# Designing a minibinder against the ATP synthase epsilon chain

The target was the epsilon chain of ATP synthase from Chloroflexota, a subunit of the enzyme that makes ATP. The binder was a helical protein of 66 residues.

Target sequence: MMKLLDVEIVTAEKTIFSGKASLIQIPGIEGELGILPSHAPIITELNSGEVLIKNKEEVLSLVLSGGFVEVLNDRVTILADAAERTNEIDIEKAKEAIQKAEEIVDSQGSDIDIQKALFVIRASKAKLRVANRRRSSRSINN

Starting binder: NREALKKYIALLERMLAHAQGAIREAQDRVRRGIDVEENRRFVRTLKALRSRIQEYIAASRRELAQ

Predicted structure:
């Protein structure tokens, strides 16, 4: 008899995921948490990092930028500051965003434009690190 | 989207209530002398969590009012 978790991941802008899972791994503030059905109630803050949602043979990966998790009665509710599915990270678009933002920094734009560009660089590099980790773990080789 | 924001706030408020309940339970353990140092640390952790949730609620409600 297989129990499943009911998982919902929500930001202020939209629901990112709603579905069943046999396991979810989440980046808790005090360490990584693995949640299985019948897990004791827990509420805690999340770090930025990867969430893995497993159901049968399917594994879904998302990148979260902070938030909270509540586990209760086989329900897992994640409220995130921001969340993006890892397969939706467009490596070429992230590289282009970095390149364009670096051009703004180099072109002596206003201080406000430079600060915005620096933020884009940092955020896009974080996305690339997550996407590259996933590619490296799948494709070792050549 | 106002509907997504309303749902987000409602979920934050539910989590706030959960955190407040957990604080009361941990404080009761301290009063009863059960694992006092561990539960005092847990109370501090939960109070910090509660404060963070309250900050998110306040910020989200300001956004909703716009």
């Amino acid at each position: 008899m297989m129990k499943l978790l009911d998982v919902e991941i929500v930001t202020a802008e939209k629901t990112i995921f709603s579905g069943k899972a046999s396991l979810i791994q989440i980046p808790g503030i005090e360490g990584e948490l693995g949640i299985l059905p019948s897990h004791a109630p827990i509420i805690t803050e999340l770090n930025s990092g990867e969430v893995l949602i497993k159901n049968k043979e399917e594994v879904l990966s998302l990148v979260l930028s902070g938030g909270f998790v509540e586990v209760l009665n086989d329900r897992v509710t994640i409220l995130a500051d921001a969340a993006e599915r890892t397969n939706e990270i467009d490596i070429e678009k992230a590289k282009e965003a970095i390149q364009k933002a670096e051009e703004i920094v180099d072109s002596q734009g206003s201080d406000i434009d430079i600060q915005k560009a620096l933020f884009v660089i940092r955020a896009s590099k974080a996305k690339l690190r997550v996407a590259n980790r996933r590619r490296s773990s799948r494709s070792i080789n050549n | 989207n106002r509907e997504a924001l309303k749902k987000y706030i409602a979920l934050l408020e539910r989590m706030l209530a959960h955190a407040q309940g957990a604080i009361r339970e941990a404080q009761d353990r301290v009063r009863r002398g059960i694992d006092v140092e561990e539960n005092r640390r847990f109370v501090r952790t939960l109070k910090a969590l509660r404060s963070r949730i309250q900050e998110y609620i306040a910020a989200s409600r300001r956004e909703l009012a716009q």

The site lay mainly on the target's strands. Val10, Ile43, Phe68 and Leu79 formed a hydrophobic surface, bordered by the acidic Glu8, Glu13, Glu45, Glu70 and Asp81. Every structure and outcome here came from a computed view of the interface, not from laboratory measurement. Each candidate was made from the best design so far, called the template, and compared with it.

## 1. Leu12Lys

Leu12, on the binder's first helix, rested against target Phe68 and Leu79. For the Leu12Lys variant, predicted affinity fell sharply relative to the template. No reliable binding arrangement emerged, probably because a charge is costly to bury against hydrophobic side chains.

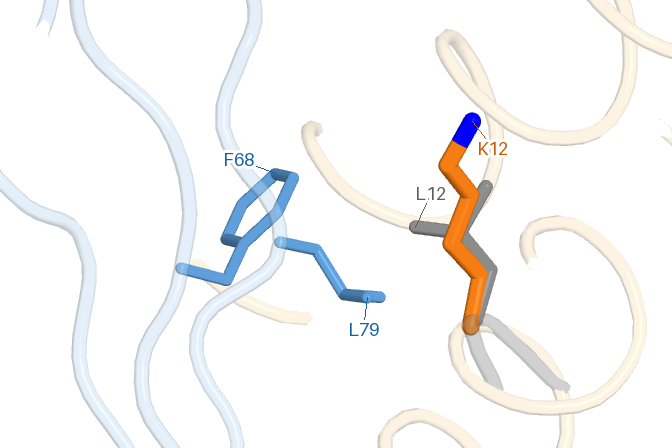
Leu12Lys overlaid on the template's pose near target Phe68 and Leu79, with the old side chain gray, the new one orange and target residues blue. Each close-up shows one of several predicted models, with close polar atoms joined by dashes; the text counts only contacts that most of the models share.

## 2. Leu11Trp + Arg14Tyr + Arg52Asn

Binder Leu11 touched target Val10, Thr77 and Leu79. Binder Arg14 made a salt bridge with target Glu70 and a hydrogen bond with Thr77, while binder Arg52, on the second helix, paired with target Glu45 and leaned on Phe68.

Compared with the template, this binder showed a large loss of predicted affinity. Its placement was uncertain. Lost charge pairing or crowding by tryptophan could have been responsible.

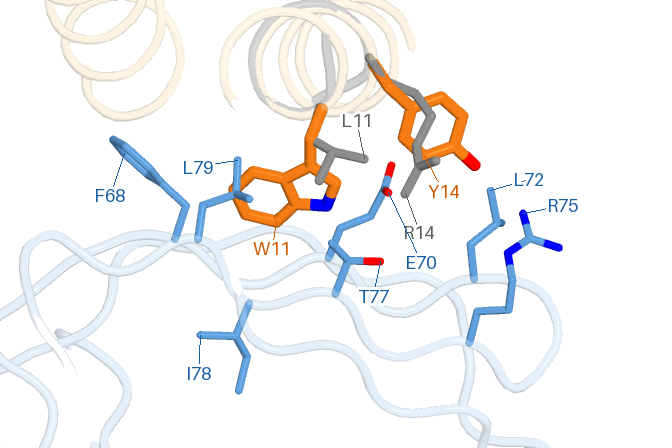
Leu11Trp and Arg14Tyr overlaid on the template's pose near target Glu70, Thr77 and Leu79.

## 3. Met15His + Leu49Asp

Binder Met15 lay against target Ile43, Phe68, Glu70, Thr77 and Leu79, and binder Leu49 against target Ile43, Thr44, Glu45 and Phe68. This variant was predicted to be a much weaker binder than the template. It could not be positioned reliably. Both replacements put polar groups on a greasy surface, and the aspartate may also have repelled target Glu45.

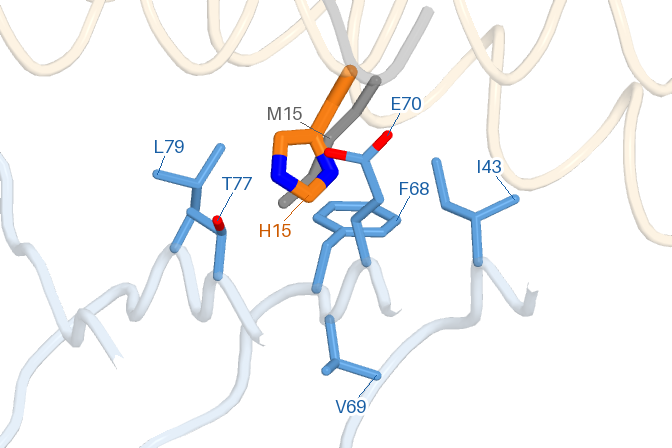
Met15His among target Ile43, Phe68, Glu70 and Leu79.

## 4. Lys7Tyr + Tyr8Val + Tyr56Leu

Binder Lys7 formed a salt bridge with target Glu8 and a hydrogen bond with Thr15. Binder Tyr8 covered target Val10, Thr11, Ala12 and Leu79, while binder Tyr56 touched target Phe68 and hydrogen-bonded to Asp81.

Predicted binding moved steeply downward, and the docking became unclear. Removing a charge and shrinking both aromatic residues offered several possible causes, which this candidate could not separate.

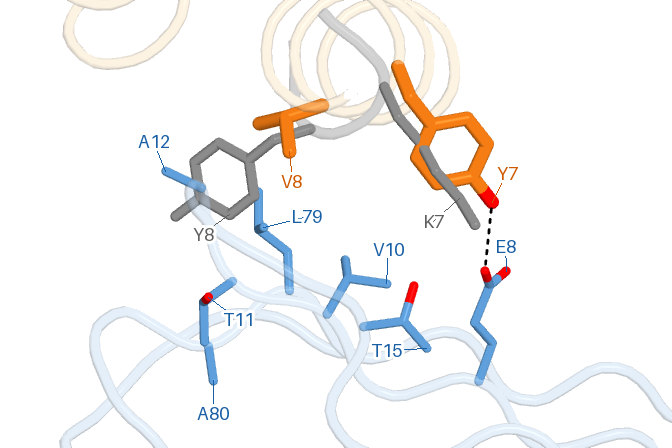
Lys7Tyr and Tyr8Val near target Glu8, Val10, Thr15 and Leu79.

## 5. Arg14Lys

Binder Arg14 engaged target Glu70 and Thr77. In terms of predicted binding, Arg14Lys was a step backward from the template, with no dependable pose. Since lysine kept the charge, arginine's longer reach and broader hydrogen-bonding group probably mattered.

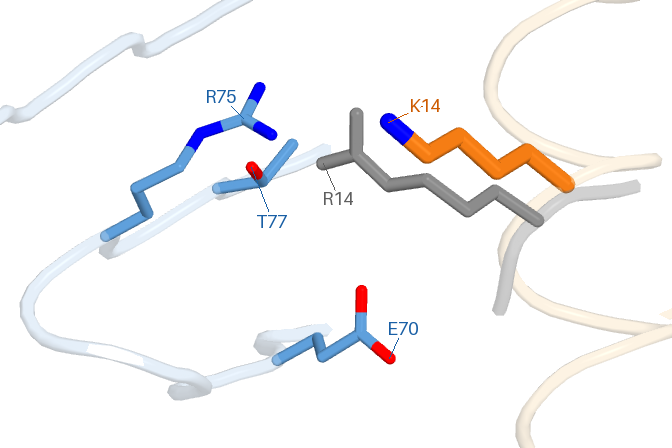
Arg14Lys beside target Glu70, Arg75 and Thr77.

## 6. Tyr8Leu + Leu12Phe

Binder Tyr8 and Leu12 both touched target Leu79, with the tyrosine extending toward Val10 and the leucine toward Phe68. Predicted affinity for this variant dropped far below the template's. No clear complex was obtained. Moving the aromatic ring one helical turn may have left a gap at one position or crowded the other.

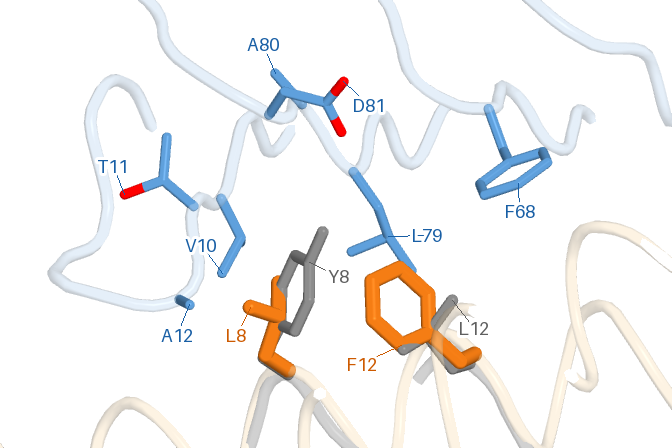
Tyr8Leu and Leu12Phe overlaid on the template's pose near target Val10, Phe68 and Leu79.

## 7. Leu12Gln

Binder Leu12 spanned target Phe68 and Leu79. The binder carrying Leu12Gln showed essentially no change in predicted affinity, and the template was kept.

The glutamine still touched target Leu79 but no longer Phe68, and binder Tyr8 gained a hydrogen bond to the backbone of target Ala80. This suggested that the position tolerated a neutral polar group, and that charge had been lysine's main problem.

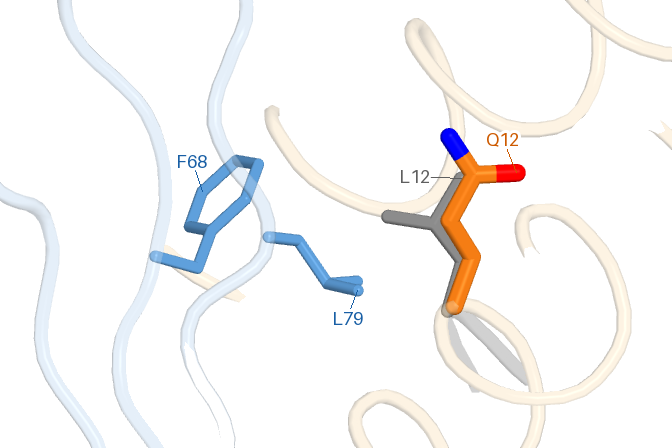
Leu12Gln next to target Phe68 and Leu79.

## 8. Lys7Ser

Binder Lys7 reached target Glu8 and Thr15. As a variant of the template, Lys7Ser was predicted to bind far more weakly, and its position was unresolved. Serine is short and uncharged, so losing the salt bridge was a likely cause.

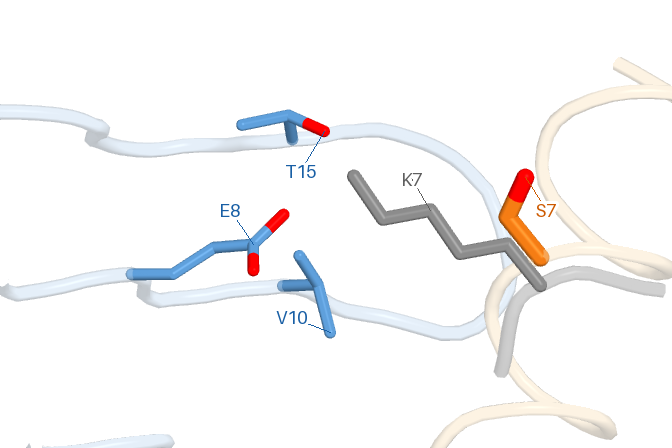
Lys7Ser near target Glu8, Val10 and Thr15.

## 9. Leu5Val + Tyr8Phe

The backbone of binder Leu5 hydrogen-bonded to that of target Ala12, beside the patch covered by binder Tyr8. The predicted direction for binding was downward, and no trustworthy arrangement was found. Valine suits helices less well than leucine, and phenylalanine lacks tyrosine's hydroxyl, so either might have contributed.

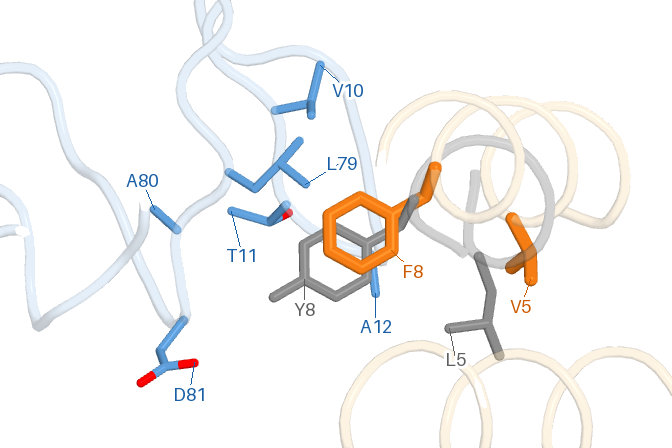
Leu5Val and Tyr8Phe near target Val10, Ala12, Leu79 and Ala80.

## 10. Leu5Glu + Ala19Tyr + Tyr56Phe

Binder Leu5 met the backbone of target Ala12, binder Ala19 only grazed target Ile43, and binder Tyr56 contacted target Phe68 and Asp81. In predicted binding, this candidate was a long step back from the template.

Its binding geometry was undetermined. Possible causes included another acid near an acidic surface, excess bulk at binder position 19, and removal of the hydroxyl that bonded to target Asp81.

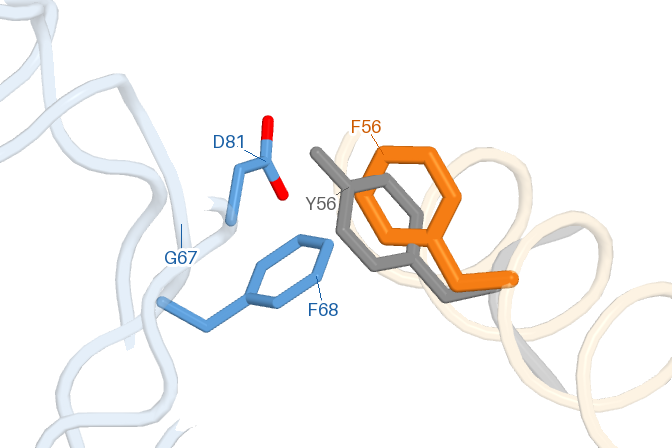
Tyr56Phe overlaid on the template's pose near target Gly67, Phe68 and Asp81.

## 11. Ala4Tyr

Binder Ala4, near the start of the first helix, touched target Glu13. For the Ala4Tyr variant, predicted affinity rose greatly, and it became the template.

The tyrosine lay along target Ala12, Glu13 and Lys14 and hydrogen-bonded to the backbone of Thr11, Lys14 and Thr15. Binder His18 also gained contact with target Ile42. This grip on the loop apparently outweighed the contacts lost between binder Leu5 and target Ala12, binder Lys7 and target Thr15, and binder Leu11 and target Val10.

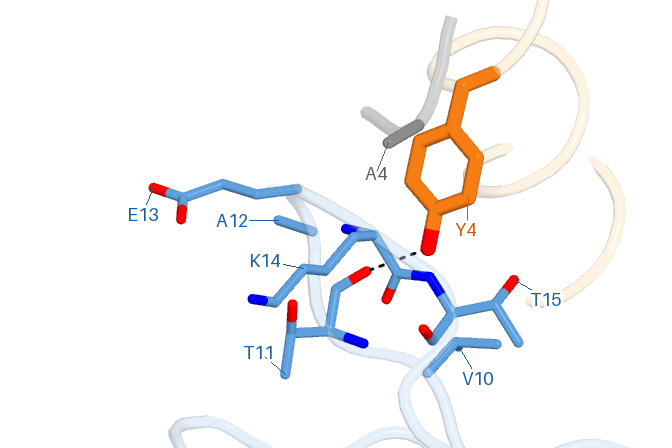
Ala4Tyr beside the target segment from Val10 to Thr15.

## 12. Met15Phe + Ala22Glu + Ser60Asn

In the new template, binder Met15 touched target Ile43, Glu70, Thr77 and Leu79, while binder Ala22 and Ser60 had no consistent partners. The binder carrying these replacements showed a gain in predicted affinity, and all three were carried forward.

Phe15 kept methionine's partners and added target Phe68 and Val69. Binder Glu22 and Asn60 merely brushed target Ile43 and Ala12, respectively. Binder Tyr8 gained a hydrogen bond to the backbone of target Ala80, while binder His18 lost target Ile42. Fuller packing by the ring was a plausible explanation, although it was not tested alone.

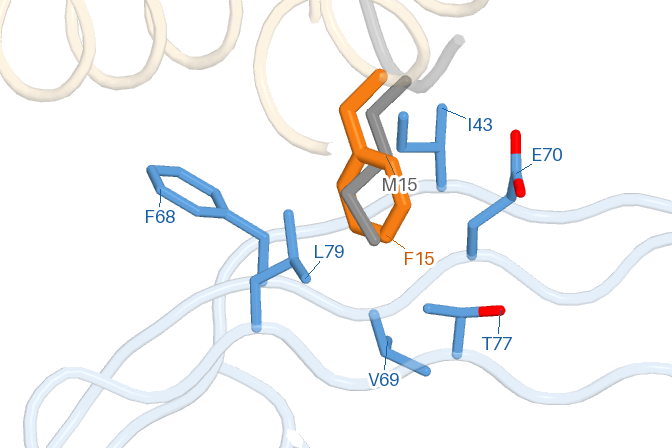
Met15Phe among target Ile43, Phe68, Val69, Glu70, Thr77 and Leu79.

## 13. Phe15Tyr

Binder Phe15 sat at the center of the site, among target Ile43, Phe68, Leu79 and their neighbors. Phe15Tyr was predicted to be a much weaker binder than the template, with no convincing placement. The only addition was a hydroxyl, which probably lacked room or a hydrogen-bonding partner there.

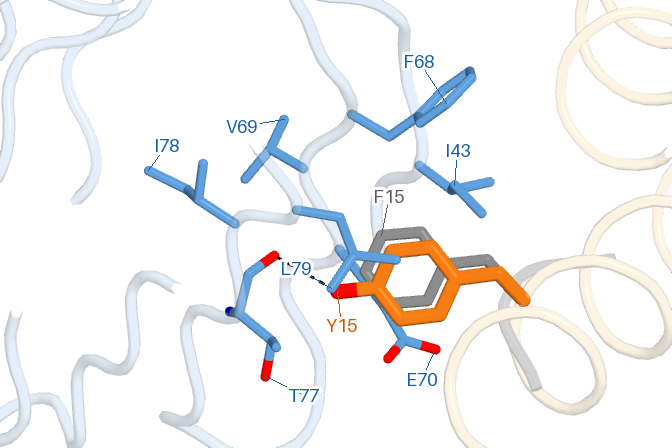
Phe15Tyr near target Ile43, Phe68, Val69 and Leu79.

## 14. Tyr4Ala + Glu63Arg

Binder Tyr4 lay along target Ala12 to Lys14 and hydrogen-bonded to Lys14 and Thr15. Binder Glu63, on the second helix, had no stable contact, though in the starting design it had been close to the like-charged target Glu13. Predicted binding moved upward, and this candidate became the template.

Binder Arg63 formed a salt bridge with target Glu13, which the restored Ala4 also touched, and binder Lys7 regained its hydrogen bond to target Thr15. The new charge pair may have offered another way to hold this loop. Because the replacements came together, the result did not show that removing the tyrosine itself helped.

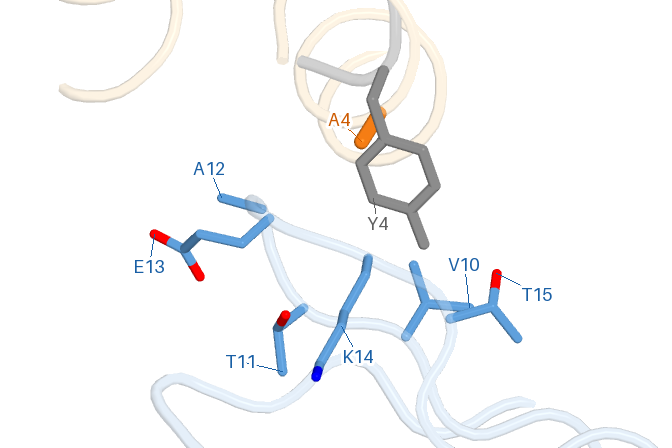
Tyr4Ala beside target Ala12, Glu13, Lys14 and Thr15.

## 15. Lys7Arg

Binder Lys7 again engaged both target Glu8 and Thr15. In predicted binding, Lys7Arg was neither a gain nor a loss, so the template kept lysine. Arginine made the same salt bridge and hydrogen bond, suggesting that either long, positive side chain could serve.

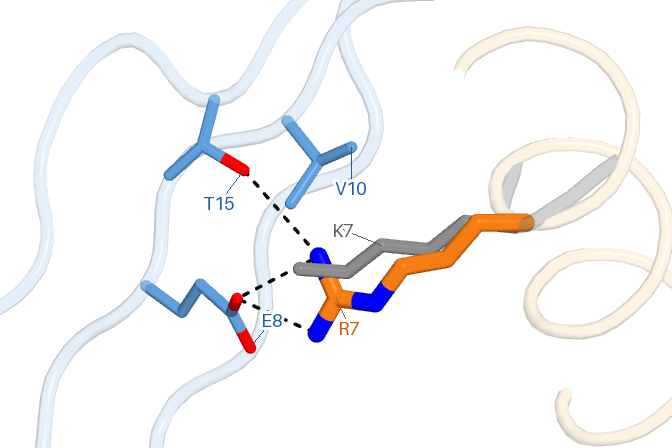
Lys7Arg near target Glu8, Val10 and Thr15.

## 16. Lys7Gln + Phe15Val + Asn60Glu

Binder Lys7 paired with target Glu8, binder Phe15 covered the hydrophobic center, and binder Asn60 skimmed target Ala12. For this variant, predicted affinity fell relative to the template.

Binder Gln7 had no lasting contact, and binder Val15 reached only target Ile43, Glu70 and Leu79. Binder Glu60 still skimmed target Ala12, and binder His18 picked up target Leu72. The missing salt bridge and thinner packing were both likely contributors.

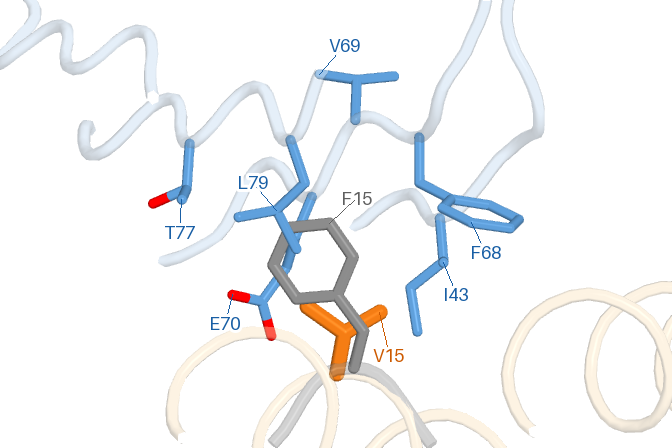
Phe15Val among target Ile43, Phe68, Glu70 and Leu79.

## 17. Tyr8Asp + Arg63Tyr

Binder Tyr8 covered target Val10 to Ala12 and Leu79 and bonded to the backbone of Ala80, while binder Arg63 paired with target Glu13. Compared with the template, this binder showed a severe loss of predicted affinity and could not be placed with confidence. An acid on the hydrophobic patch, the loss of the charge pair, or both could explain this.

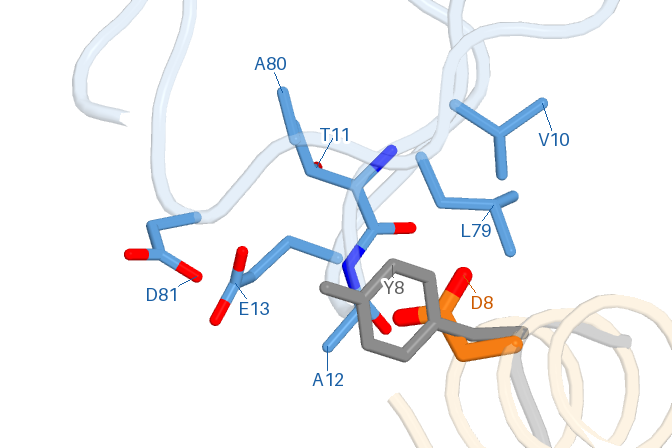
Tyr8Asp overlaid on the template's pose near target Val10, Ala12, Leu79 and Asp81.

## What this target wants from a binder

The best design was candidate 14, which differed from the start by Met15Phe + Ala22Glu + Ser60Asn + Glu63Arg. It was predicted to bind far better than the starting design, through a confidently modelled interface.

Final binder: NREALKKYIALLERFLAHAQGEIREAQDRVRRGIDVEENRRFVRTLKALRSRIQEYIAANRRRLAQ

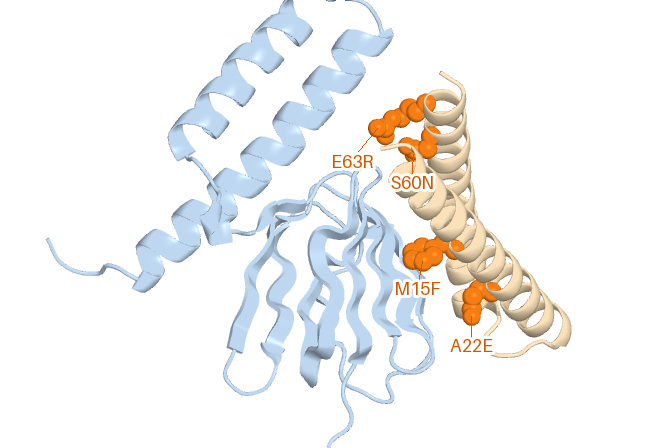
The final complex, with the target pale blue, the binder pale orange and side chains that differ from the start as orange spheres.

The predictions favored a hydrophobic center over target Val10, Ile43, Phe68 and Leu79. The best design placed Phe15 there, surrounded by binder Tyr8, Leu11, Leu12, Leu49, Ile53 and Tyr56. The tyrosines also supplied hydrogen bonds to target Ala80 and Asp81. Binder position 12 tolerated glutamine, and much of the evidence for the other surrounding positions came from combined replacements or contacts alone.

Around that center, the predictions favored long, positive side chains facing the target's acids: lysine or arginine at binder position 7 for Glu8, and arginine at 14 for Glu70, at 52 for Glu45 and at 63 for Glu13. Binder His18 added a hydrogen bond to target Glu70. Tyrosine at binder position 4 was strongly favored in the starting design, but was never tried together with Arg63.

The clearest things to avoid, according to the predictions, were lysine at binder position 12, a hydroxyl on the ring at 15, a short neutral residue at 7, and lysine in place of arginine at 14. Candidates that put acids on the hydrophobic center or replaced Tyr8 or Tyr56 were also disfavored, though always alongside other replacements.